Designing an antibody Fv against a Rieske protein from Phycisphaerae

This site asks a binder to cover exposed aromatic rings, satisfy the backbone of open loops and accommodate scattered charges, all at once. The target is a Rieske (2Fe-2S) protein from Phycisphaerae, possibly a single domain of it. All structures and binding effects described here are computed predictions, however plausible, and none has been measured.

Target sequence: MAWTSLCELNELNEGEGKYVEIGGFKLALFLHQGAVYTMDNYCPHAGGNLAAGWVHEGCAVCPWHAWPFRLDNGELRDSPGCKVTTYKTRVFKMEGKPELVQAELPMY

Starting Fv: VH: EVQLQESGPSLVKPSQTLSLTCSVTGDSSKYNLWSWIRKFPGNKLEYMGYIMDDGSTYYHPSLKSRISITRDTSKNQYYLQLNSVTTEDTATYYCARRALMYWGQGTSVTVSS VL: DIVLTQSPATLSVTPGDSVSLSCRASQSIDEFLHWYQQKSHESPRLLIKYATTLMSGIPSRFSGSGSGTDFTLSINSVETEDFGMYFCQQAKGRLITFGGGTKLEIK

Computed backbone of the complex, before any changes:
């Protein structure tokens, strides 16, 4: 596991997803109420693009069939047997530089 | 098999409200985004917006001030309302399931005096 | 808005020819592009999702390539049932947009 920079915080918009591909990972990022969340991009239901989705009631909503995955743990709301992998996420600050969104990724 | 059928007036006068109905028959799964799309003369396609099963909506930013998408779950029907139409709203209107864009047959609407 | 530009507008070929159809995006859409075939009086049929993934039931003579801004649909040895309209759709954002289409017609 290593902290990996994904994007600048100012590239994210409240309640919207952003796609980031890095190190073989295909990720969806969401900004919600000042916190940033990182999960695998492809919806386990039918392969919908979660980064094209939005935040609704604390969930990332897949734009294909509106499946709601909890931002905090990746579980499908109301059906915890279905899950999207999430990654620990932080905002990294350096004086005089843009804030960075980082996630802890398993590096090979 | 899910079937989608649009209905409504074929002619609307400028400044009036365009109202269309999408009737869904067959297997209607509970997690869908029911969408409205229009095709202008010249074949340009515009995604207008969707409604979710819980009633929440998304609208194309250019239409947001005059569009409304609603539903009646007891009838399995979805409705488009577009206010203050002009001749530039003349198009074929489709309802669709957003996933893999499964389309209805479409209904032609002309906006003319 | 993400604008998709398809070229050529019309492509006239003889069955057996191999062809490539272009879709260019006004900004990067990563891999989030779909290709559809639409024949007269029919609903569009999804051929390829996410730039390269061939849908079940679509002949292997169809293939897709590209990412970012430049995408190609290839048809190896065109058959008579392949004539019709082809268009691309971007799926990067909540707002869906479509290309203007390429007509594949018999020479």
């Amino acid at each position: 596991m290593a902290w990996t920079s994904l994007c600048e915080l100012n590239e994210l918009n409240e309640g919207e997803g952003k796609y980031v591909e890095i190190g073989g990972f295909k990720l969806a990022l969401f900004l919600h109420q000042g916190a940033v969340y990182t999960m695998d991009n492809y919806c386990p239901h039918a392969g919908g693009n979660l980064a094209a989705g939005w935040v609704h009631e604390g969930c990332a909503v897949c734009p294909w069939h509106a499946w709601p995955f909890r931002l905090d743990n990746g579980e499908l709301r109301d059906s915890p047997g279905c899950k999207v992998t999430t990654y620990k996420t932080r905002v990294f600050k350096m004086e005089g530089k843009p804030e960075l969104v980082q996630a802890e990724l398993p590096m090979y | 098999e899910v079937q989608l059928q649009e209905s409504g007036p074929s002619l609307v006068k400028p400044s009036q409200t365009l109202s269309l109905t999408c009737s869904v028959t067959g297997d209607s799964s509970k997690y869908n985004l029911w969408s409205w799309i229009r095709k202008f003369p010249g074949n340009k396609l515009e995604y207008m917006g969707y409604i979710m099963d819980d009633g929440s909506t998304y609208y194309h930013p250019s239409l947001k001030s005059r569009i409304s998408i609603t539903r009646d779950t007891s009838k399995n029907q979805y409705y488009l309302q577009l206010n203050s139409v002009t001749t530039e709203d003349t198009a074929t209107y489709y309802c669709a399931r957003r996933a893999l864009m499964y389309w209805g047959q479409g209904t032609s609407v002309t906006v003319s005096s | 808005d993400i604008v998709l530009t398809q070229s050529p507008a019309t492509l006239s070929v003889t069955p057996g020819d191999s062809v490539s159809l272009s879709c260019r995006a006004s900004q990067s859409i990563d891999e989030f592009l779909h290709w559809y075939q639409q024949k007269s009086h029919e609903s569009p049929r999804l051929l390829i999702k996410y730039a390269t993934t061939l849908m079940s039931g679509i002949p292997s003579r169809f293939s897709g390539s590209g990412s970012g801004t430049d995408f190609t649909l290839s048809i190896n040895s065109v058959e008579t049932e392949d004539f019709g309209m082809y268009f691309c759709q971007q799926a990067k954002g909540r707002l869906i947009t479509f290309g203007g289409g390429t007509k594949l017609e018999i020479k």

HC and LC mark the antibody's heavy and light chains, and residues without either label belong to the target. Numbering is sequential along each chain and follows no antibody scheme. Each mutant is made from, and compared with, the best design so far.

Mutant 1. With HC Tyr31→Arg + HC Leu33→Val + HC Ala99→Pro, the predicted effect is positive. In CDR-H1, the arginine takes over the tyrosine's packing on Trp67 and Pro68, as its long chain and flat charged tip are suited to do. The valine keeps His65 but gives up the leucine's contacts with Trp54, Pro63 and Ala66. In CDR-H3, the proline leaves His65 and stays on Trp64, while HC Arg98 shifts its packing from Pro63 to Trp64. HC Asp54 also escapes the like charge of Glu57. No single change can be credited, and all three are carried forward.

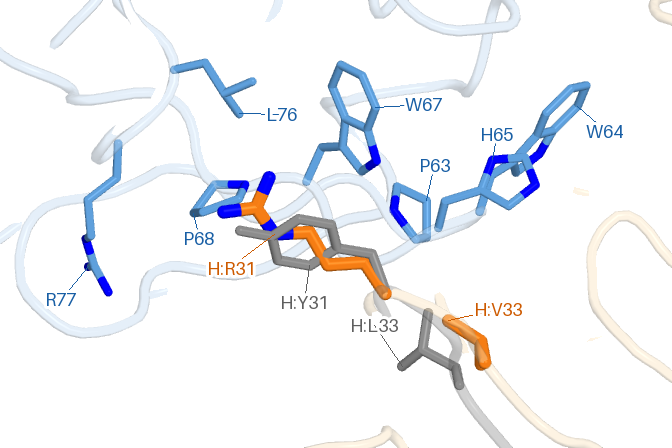
HC Tyr31→Arg and HC Leu33→Val near Pro63, His65, Trp67 and Pro68, with old side chains gray, new ones orange and target residues blue. Throughout, dashed lines are the polar contacts of just the one model drawn; the discussion ignores those that don't recur across predictions.

Mutant 2. The predicted effect of LC Phe32→Tyr + LC Tyr50→Leu + LC Gly93→Val is strongly negative. The model cannot place this antibody reliably. Previously, LC Phe32 in CDR-L1 lay against Tyr19, Tyr42 and Asn49, and LC Tyr50 in CDR-L2 met Tyr42, Asn49 and Trp64 while hydrogen bonding to the backbone of Gly47 and Asn49. LC Gly93 only grazed Ala52. Leucine cannot supply a side-chain hydrogen bond, which is one plausible cause.

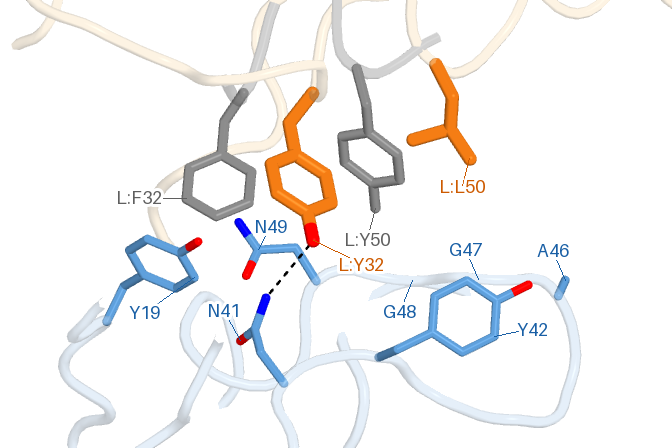
LC Tyr50→Leu and LC Phe32→Tyr beside Tyr19, Tyr42, Gly47 and Asn49.

Mutant 3. For HC Arg31→Tyr + LC Glu31→Arg + LC Gly93→Asp, the predicted effect is strongly negative, and no dependable binding arrangement emerges. LC Glu31, in CDR-L1, had a salt bridge to Lys26 and hydrogen bonds to Tyr19 and Tyr42, despite lying near Glu21. Arginine there would bring a positive charge toward Lys26. That may matter, but the changes over Trp67 and beside Ala52 could also contribute.

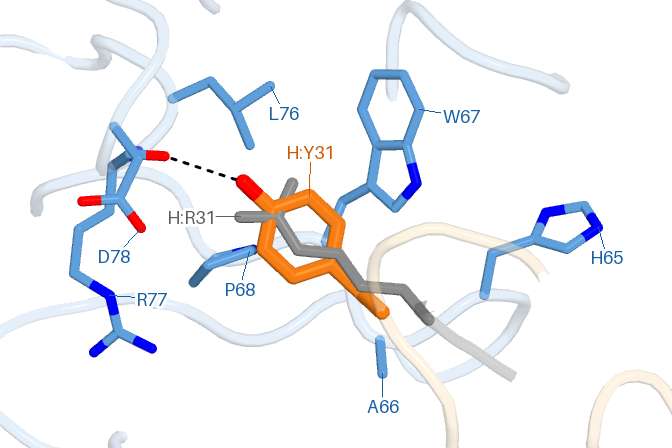
HC Arg31→Tyr near Trp67, Pro68, Arg77 and Asp78.

Mutant 4. HC Met101→Glu has a positive predicted effect. This CDR-H3 methionine had no stable contact with the target, and the glutamate only brushes His65. A carboxylate may suit this peripheral spot or influence the loop's shape, but the contacts do not explain the gain. The change is kept.

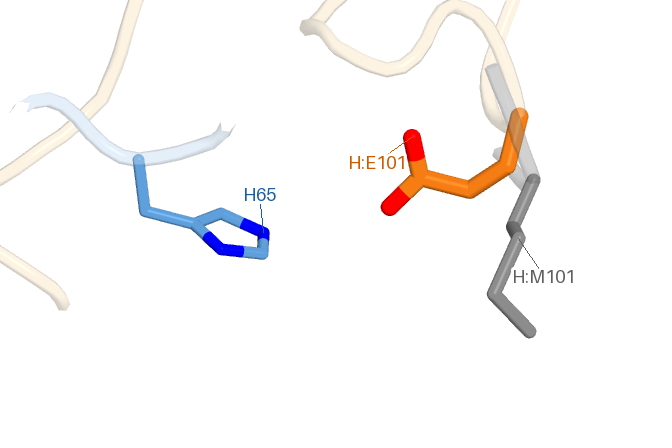
HC Met101→Glu beside His65.

Mutant 5. Combining HC Tyr50→Ala + HC Arg98→Tyr + LC Arg94→Lys gives a strongly negative predicted effect. HC Tyr50 in CDR-H2 and LC Arg94 in CDR-L3 both rested on Trp54, and neither replacement holds a contact with the target. HC Tyr98 still meets Trp64 but lacks the arginine's hydrogen bond to the Pro63 backbone. HC Val33 also loses Ala66, and HC Asp54 its hydrogen bond to His56. These losses cannot be weighed separately here.

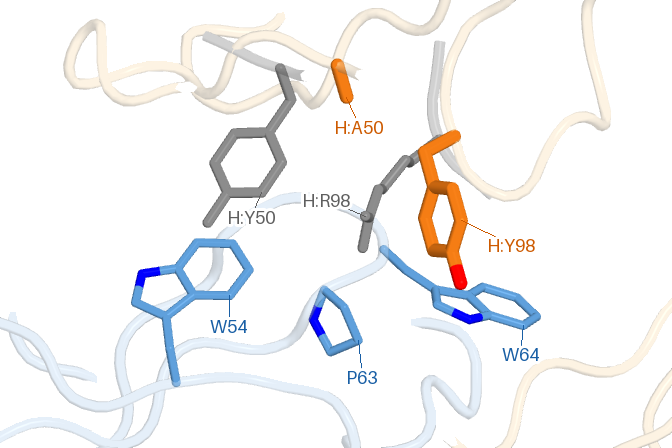
HC Arg98→Tyr and HC Tyr50→Ala with Trp54, Pro63 and Trp64.

Mutant 6. For HC Arg98→Leu alone, the predicted effect is negative. Leucine preserves the packing on Trp64, but the Pro63 hydrogen bond goes, as does the one between HC Asp54 and His56. Hydrophobic contact with the indole seems insufficient to replace a long, positively charged side chain.

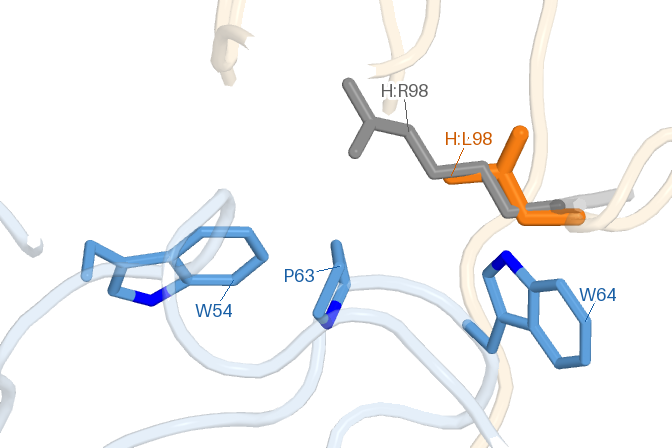
HC Arg98→Leu near Trp54, Pro63 and Trp64.

Mutant 7. LC His34→Leu comes out with a negative predicted effect. The CDR-L1 histidine was only just in reach of Trp64, and leucine makes no lasting contact. Nearby, LC Lys49 settles against Trp64, and LC Tyr50 exchanges its hydrogen bond to the Gly47 backbone for one to Trp64. The histidine may therefore help position its neighbors.

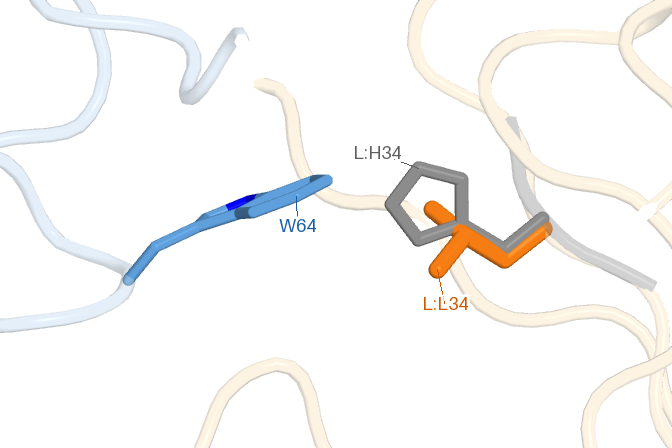
LC His34→Leu beside Trp64.

Mutant 8. The predicted effect is strongly negative for HC Arg31→Lys + HC Arg98→Tyr + LC Arg94→Leu, and the placement of the antibody becomes uncertain. In the best design so far, HC Arg31 adds a salt bridge with Asp78 to its packing on Trp67 and Pro68, while the other two arginines lie on Trp64 and Trp54. Each change removes a flat guanidinium group from beside a tryptophan, though their individual costs are unknown.

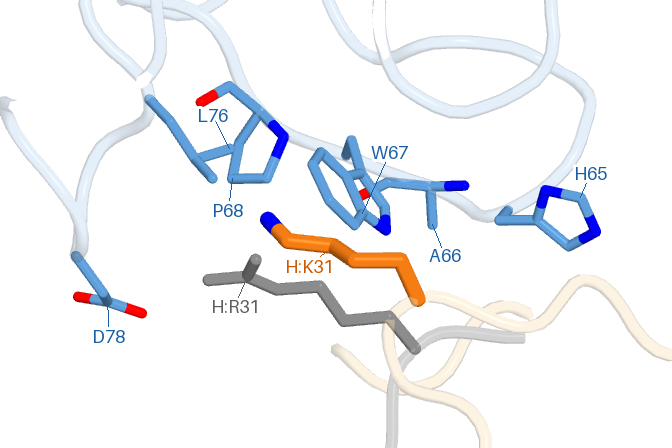
HC Arg31→Lys near Trp67, Pro68 and Asp78, with the mutant laid onto the earlier design's pose.

Mutant 9. On its own, HC Tyr50→Ala has an essentially neutral predicted effect. The contact with Trp54 disappears, as do the links from HC Val33 to Ala66 and from HC Asp54 to His56. In return, HC Val33 meets His65 and LC Arg94 hydrogen bonds to the Gly15 backbone. This tyrosine appears dispensable, which points toward the other changes in mutant 5. The alanine is not carried forward.

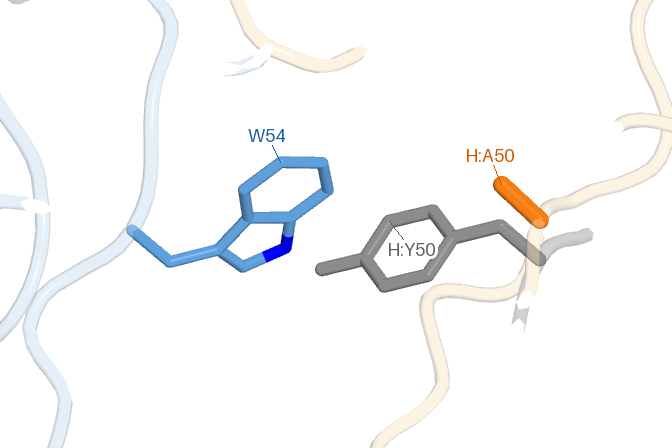
HC Tyr50→Ala beside Trp54.

Mutant 10. HC Arg31→Phe + HC Glu101→Tyr + LC Glu31→Thr produces a strongly negative predicted effect. The complex is too uncertain for new contacts to be read. All three changes remove a charge, including the partners of Asp78 and Lys26, and the glutamate near His65 goes too. Lost charge pairing is a reasonable but unisolated explanation.

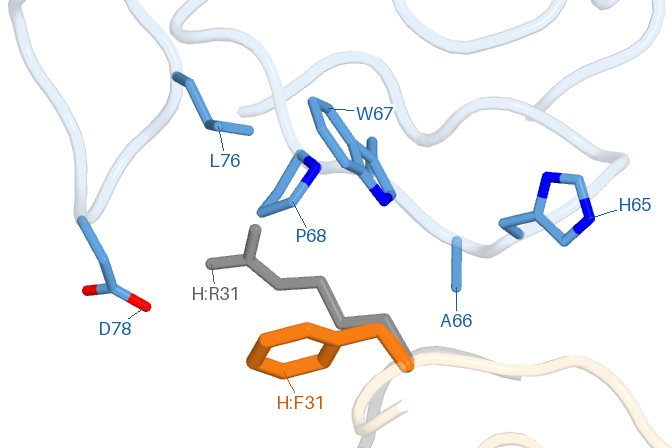
HC Arg31→Phe near Trp67, Pro68 and Asp78, with the mutant superimposed on the earlier design's pose.

Mutant 11. With LC Tyr50→Val, the predicted effect is strongly negative. Valine barely reaches Tyr42, loses the packing on Asn49 and Trp64, and cannot hydrogen bond to the Gly47 and Asn49 backbone. A new contact from LC Lys49 to Trp64 does not compensate. Consistent with the leucine in mutant 2, this position seems to need both an aromatic ring and a polar tip.

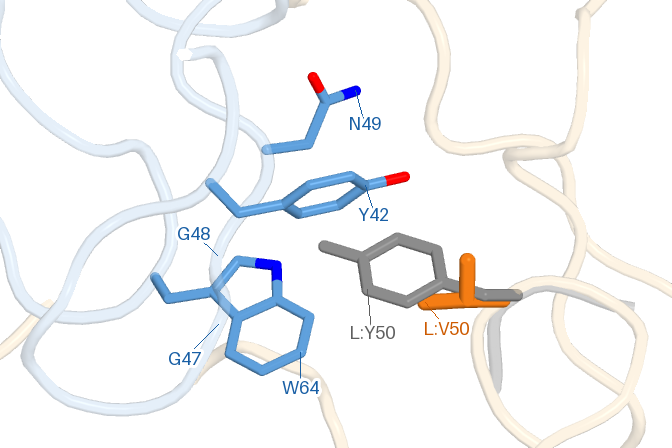
LC Tyr50→Val among Tyr42, Gly47, Gly48, Asn49 and Trp64.

Mutant 12. The predicted effect of HC Asn32→Gln + LC Glu31→Trp + LC Lys49→Leu is strongly negative. The tryptophan lies on Tyr19, at the cost of the Lys26 salt bridge and Tyr42 hydrogen bond. The framework leucine packs against Trp64, and the CDR-H1 glutamine, like the asparagine, only skims His65. The antibody shifts on the target, separating HC Met52 from Trp54, HC Arg98 from Trp64 and LC Phe32 from Tyr42. The added hydrophobic contacts apparently do not repay this disruption.

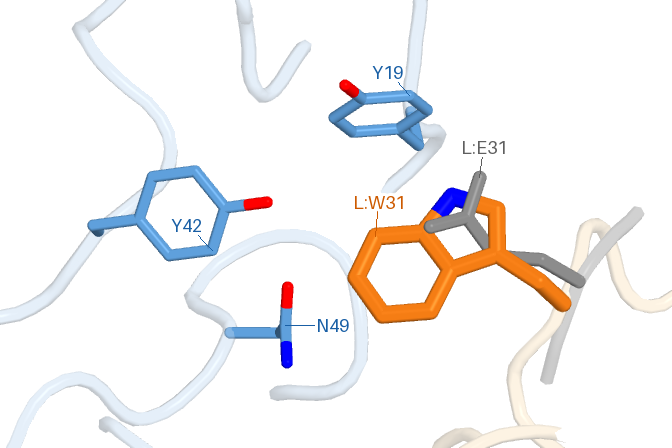
LC Glu31→Trp near Tyr19, Tyr42 and Asn49, with the old binder laid onto the new pose.

Mutant 13. For LC Asp30→Ser, the predicted effect is neutral. Both side chains sit against Tyr19 from CDR-L1, suggesting that the negative charge contributes little. The aspartate stays.

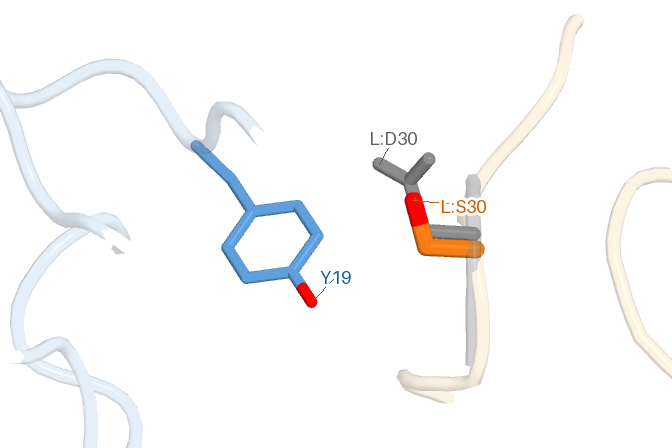
LC Asp30→Ser beside Tyr19.

Mutant 14. HC Arg31→Met + HC Ser56→Leu + LC Glu31→Asp has a negative predicted effect. Methionine touches Ala66 in place of Trp67, Pro68 and Asp78. The aspartate keeps its charge but seems too short, losing Lys26 and only grazing Tyr42. In CDR-H2, leucine packs on His56 more fully than serine did, and HC Met52 gains Val61. The lost salt bridges may outweigh that extra packing.

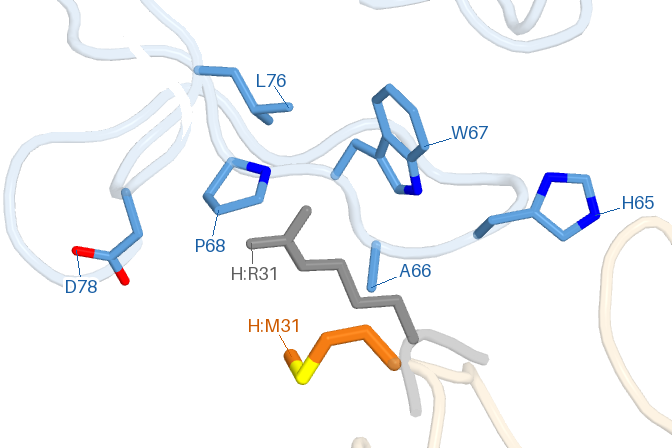
HC Arg31→Met near Ala66, Trp67, Pro68 and Asp78.

Mutant 15. From LC Ala91→Leu comes a strongly negative predicted effect. This CDR-L3 position keeps its backbone hydrogen bond to Asn49 and even gains packing on Trp64, while HC Asp54 loses its bond to His56. The contacts hardly account for so large a drop, though crowding by the bigger side chain is possible.

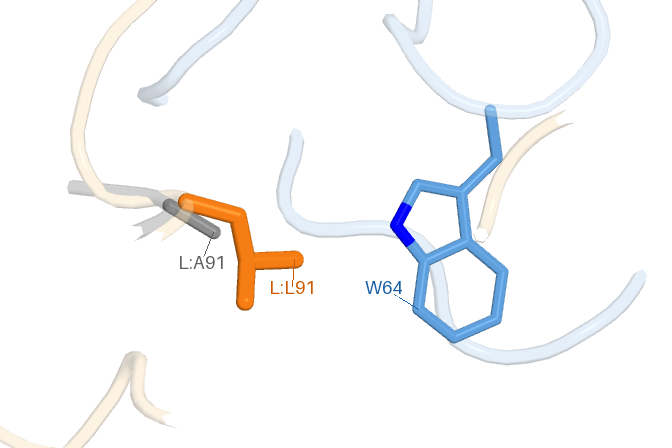
LC Ala91→Leu beside Trp64.

Mutant 16. The predicted effect of LC Phe32→Leu is strongly negative, leaving no trustworthy model of the complex. Phenylalanine fitted among Tyr19, Tyr42 and Asn49, and a branched aliphatic group probably cannot reproduce that flat fit. The tyrosine of mutant 2 kept the ring, but it came with other changes and cannot be judged alone.

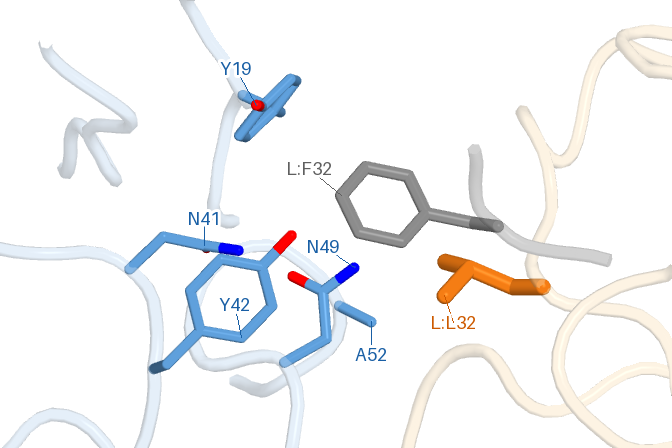
LC Phe32→Leu among Tyr19, Tyr42 and Asn49.

Mutant 17. For LC Asp30→Tyr, the predicted effect is positive. Tyrosine keeps the contact with Tyr19 and extends to Glu21, although LC Tyr50 stops packing on Asn49. Since serine removed the same charge without benefit, the gain probably comes from the ring's larger surface. The change is kept.

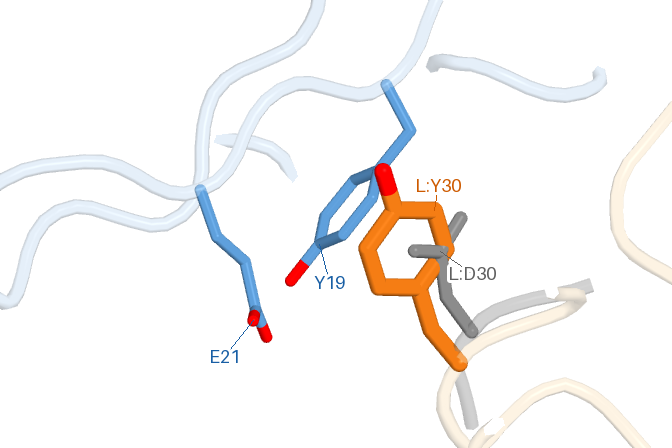
LC Asp30→Tyr with Tyr19 and Glu21.

Mutant 18. HC Arg98→Tyr, now alone, has a strongly negative predicted effect. The ring packs on Pro63 as well as Trp64, and LC Lys49 gains Trp64, but HC Val33 loses Trp54 and Ala66. In the best design so far, the arginine no longer shows its Pro63 hydrogen bond, so that bond cannot be the whole explanation. Its charge or flexible length beside Trp64 better fits the results for both leucine and tyrosine. This change may also account for much of the decline in mutants 5 and 8.

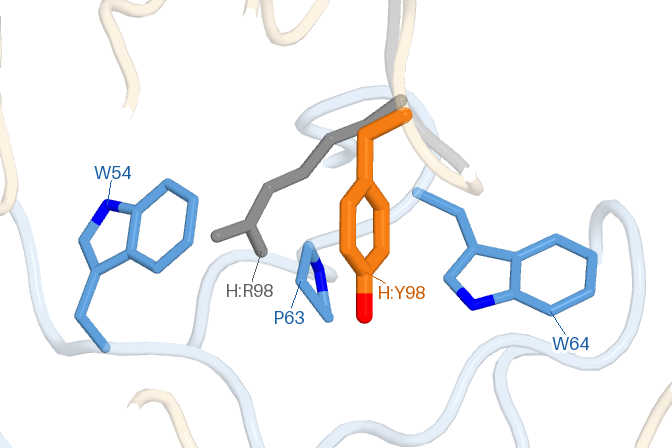
HC Arg98→Tyr near Trp54, Pro63 and Trp64.

The best design overall is mutant 17, which carries HC Tyr31→Arg + HC Leu33→Val + HC Ala99→Pro + HC Met101→Glu + LC Asp30→Tyr. Its predicted binding is far better than that of the starting Fv, and its interface is modelled with confidence.

Final Fv: VH: EVQLQESGPSLVKPSQTLSLTCSVTGDSSKRNVWSWIRKFPGNKLEYMGYIMDDGSTYYHPSLKSRISITRDTSKNQYYLQLNSVTTEDTATYYCARRPLEYWGQGTSVTVSS VL: DIVLTQSPATLSVTPGDSVSLSCRASQSIYEFLHWYQQKSHESPRLLIKYATTLMSGIPSRFSGSGSGTDFTLSINSVETEDFGMYFCQQAKGRLITFGGGTKLEIK

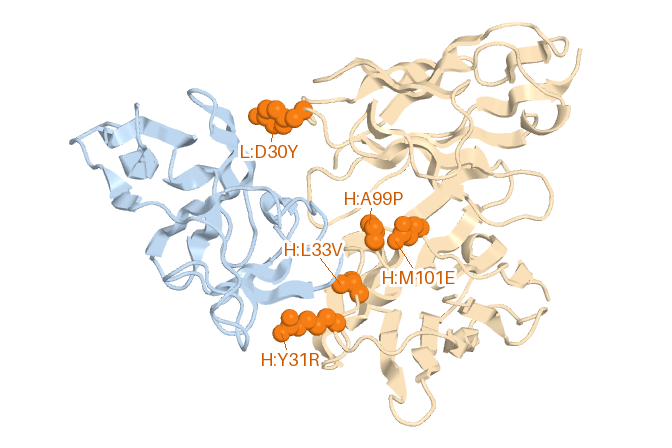
The whole final complex, with the target pale blue, the binder pale orange and the side chains that differ from the start as orange spheres.

On the light chain, the predictions favor aromatic side chains around Tyr19 and Tyr42. LC Phe32 fits between them, LC Tyr50 adds hydrogen bonds to the Gly47 and Asn49 backbone, and LC Tyr30 extends the cover to Glu21. They also favor a small LC Ala91, whose backbone bonds to Asn49, and the retention of LC His34. LC Glu31 appears to offer the charge and reach that Lys26 and Tyr42 call for, although it was only changed alongside other positions.

On the heavy chain, the predictions favor HC Arg98 against Trp64 and HC Glu101 at the edge of the interface. HC Arg31, HC Val33 and HC Pro99 are supported as a group, with the arginine lying on Trp67 and Pro68 and, in the final model, hydrogen bonding to the Arg77 backbone. Several residues share Trp54, and among them HC Tyr50 can be spared. The predictions argue against aliphatic replacements for LC Phe32 or LC Tyr50, added bulk at LC Ala91, and trading charged or polar partners for extra hydrophobic contact, particularly around Trp64.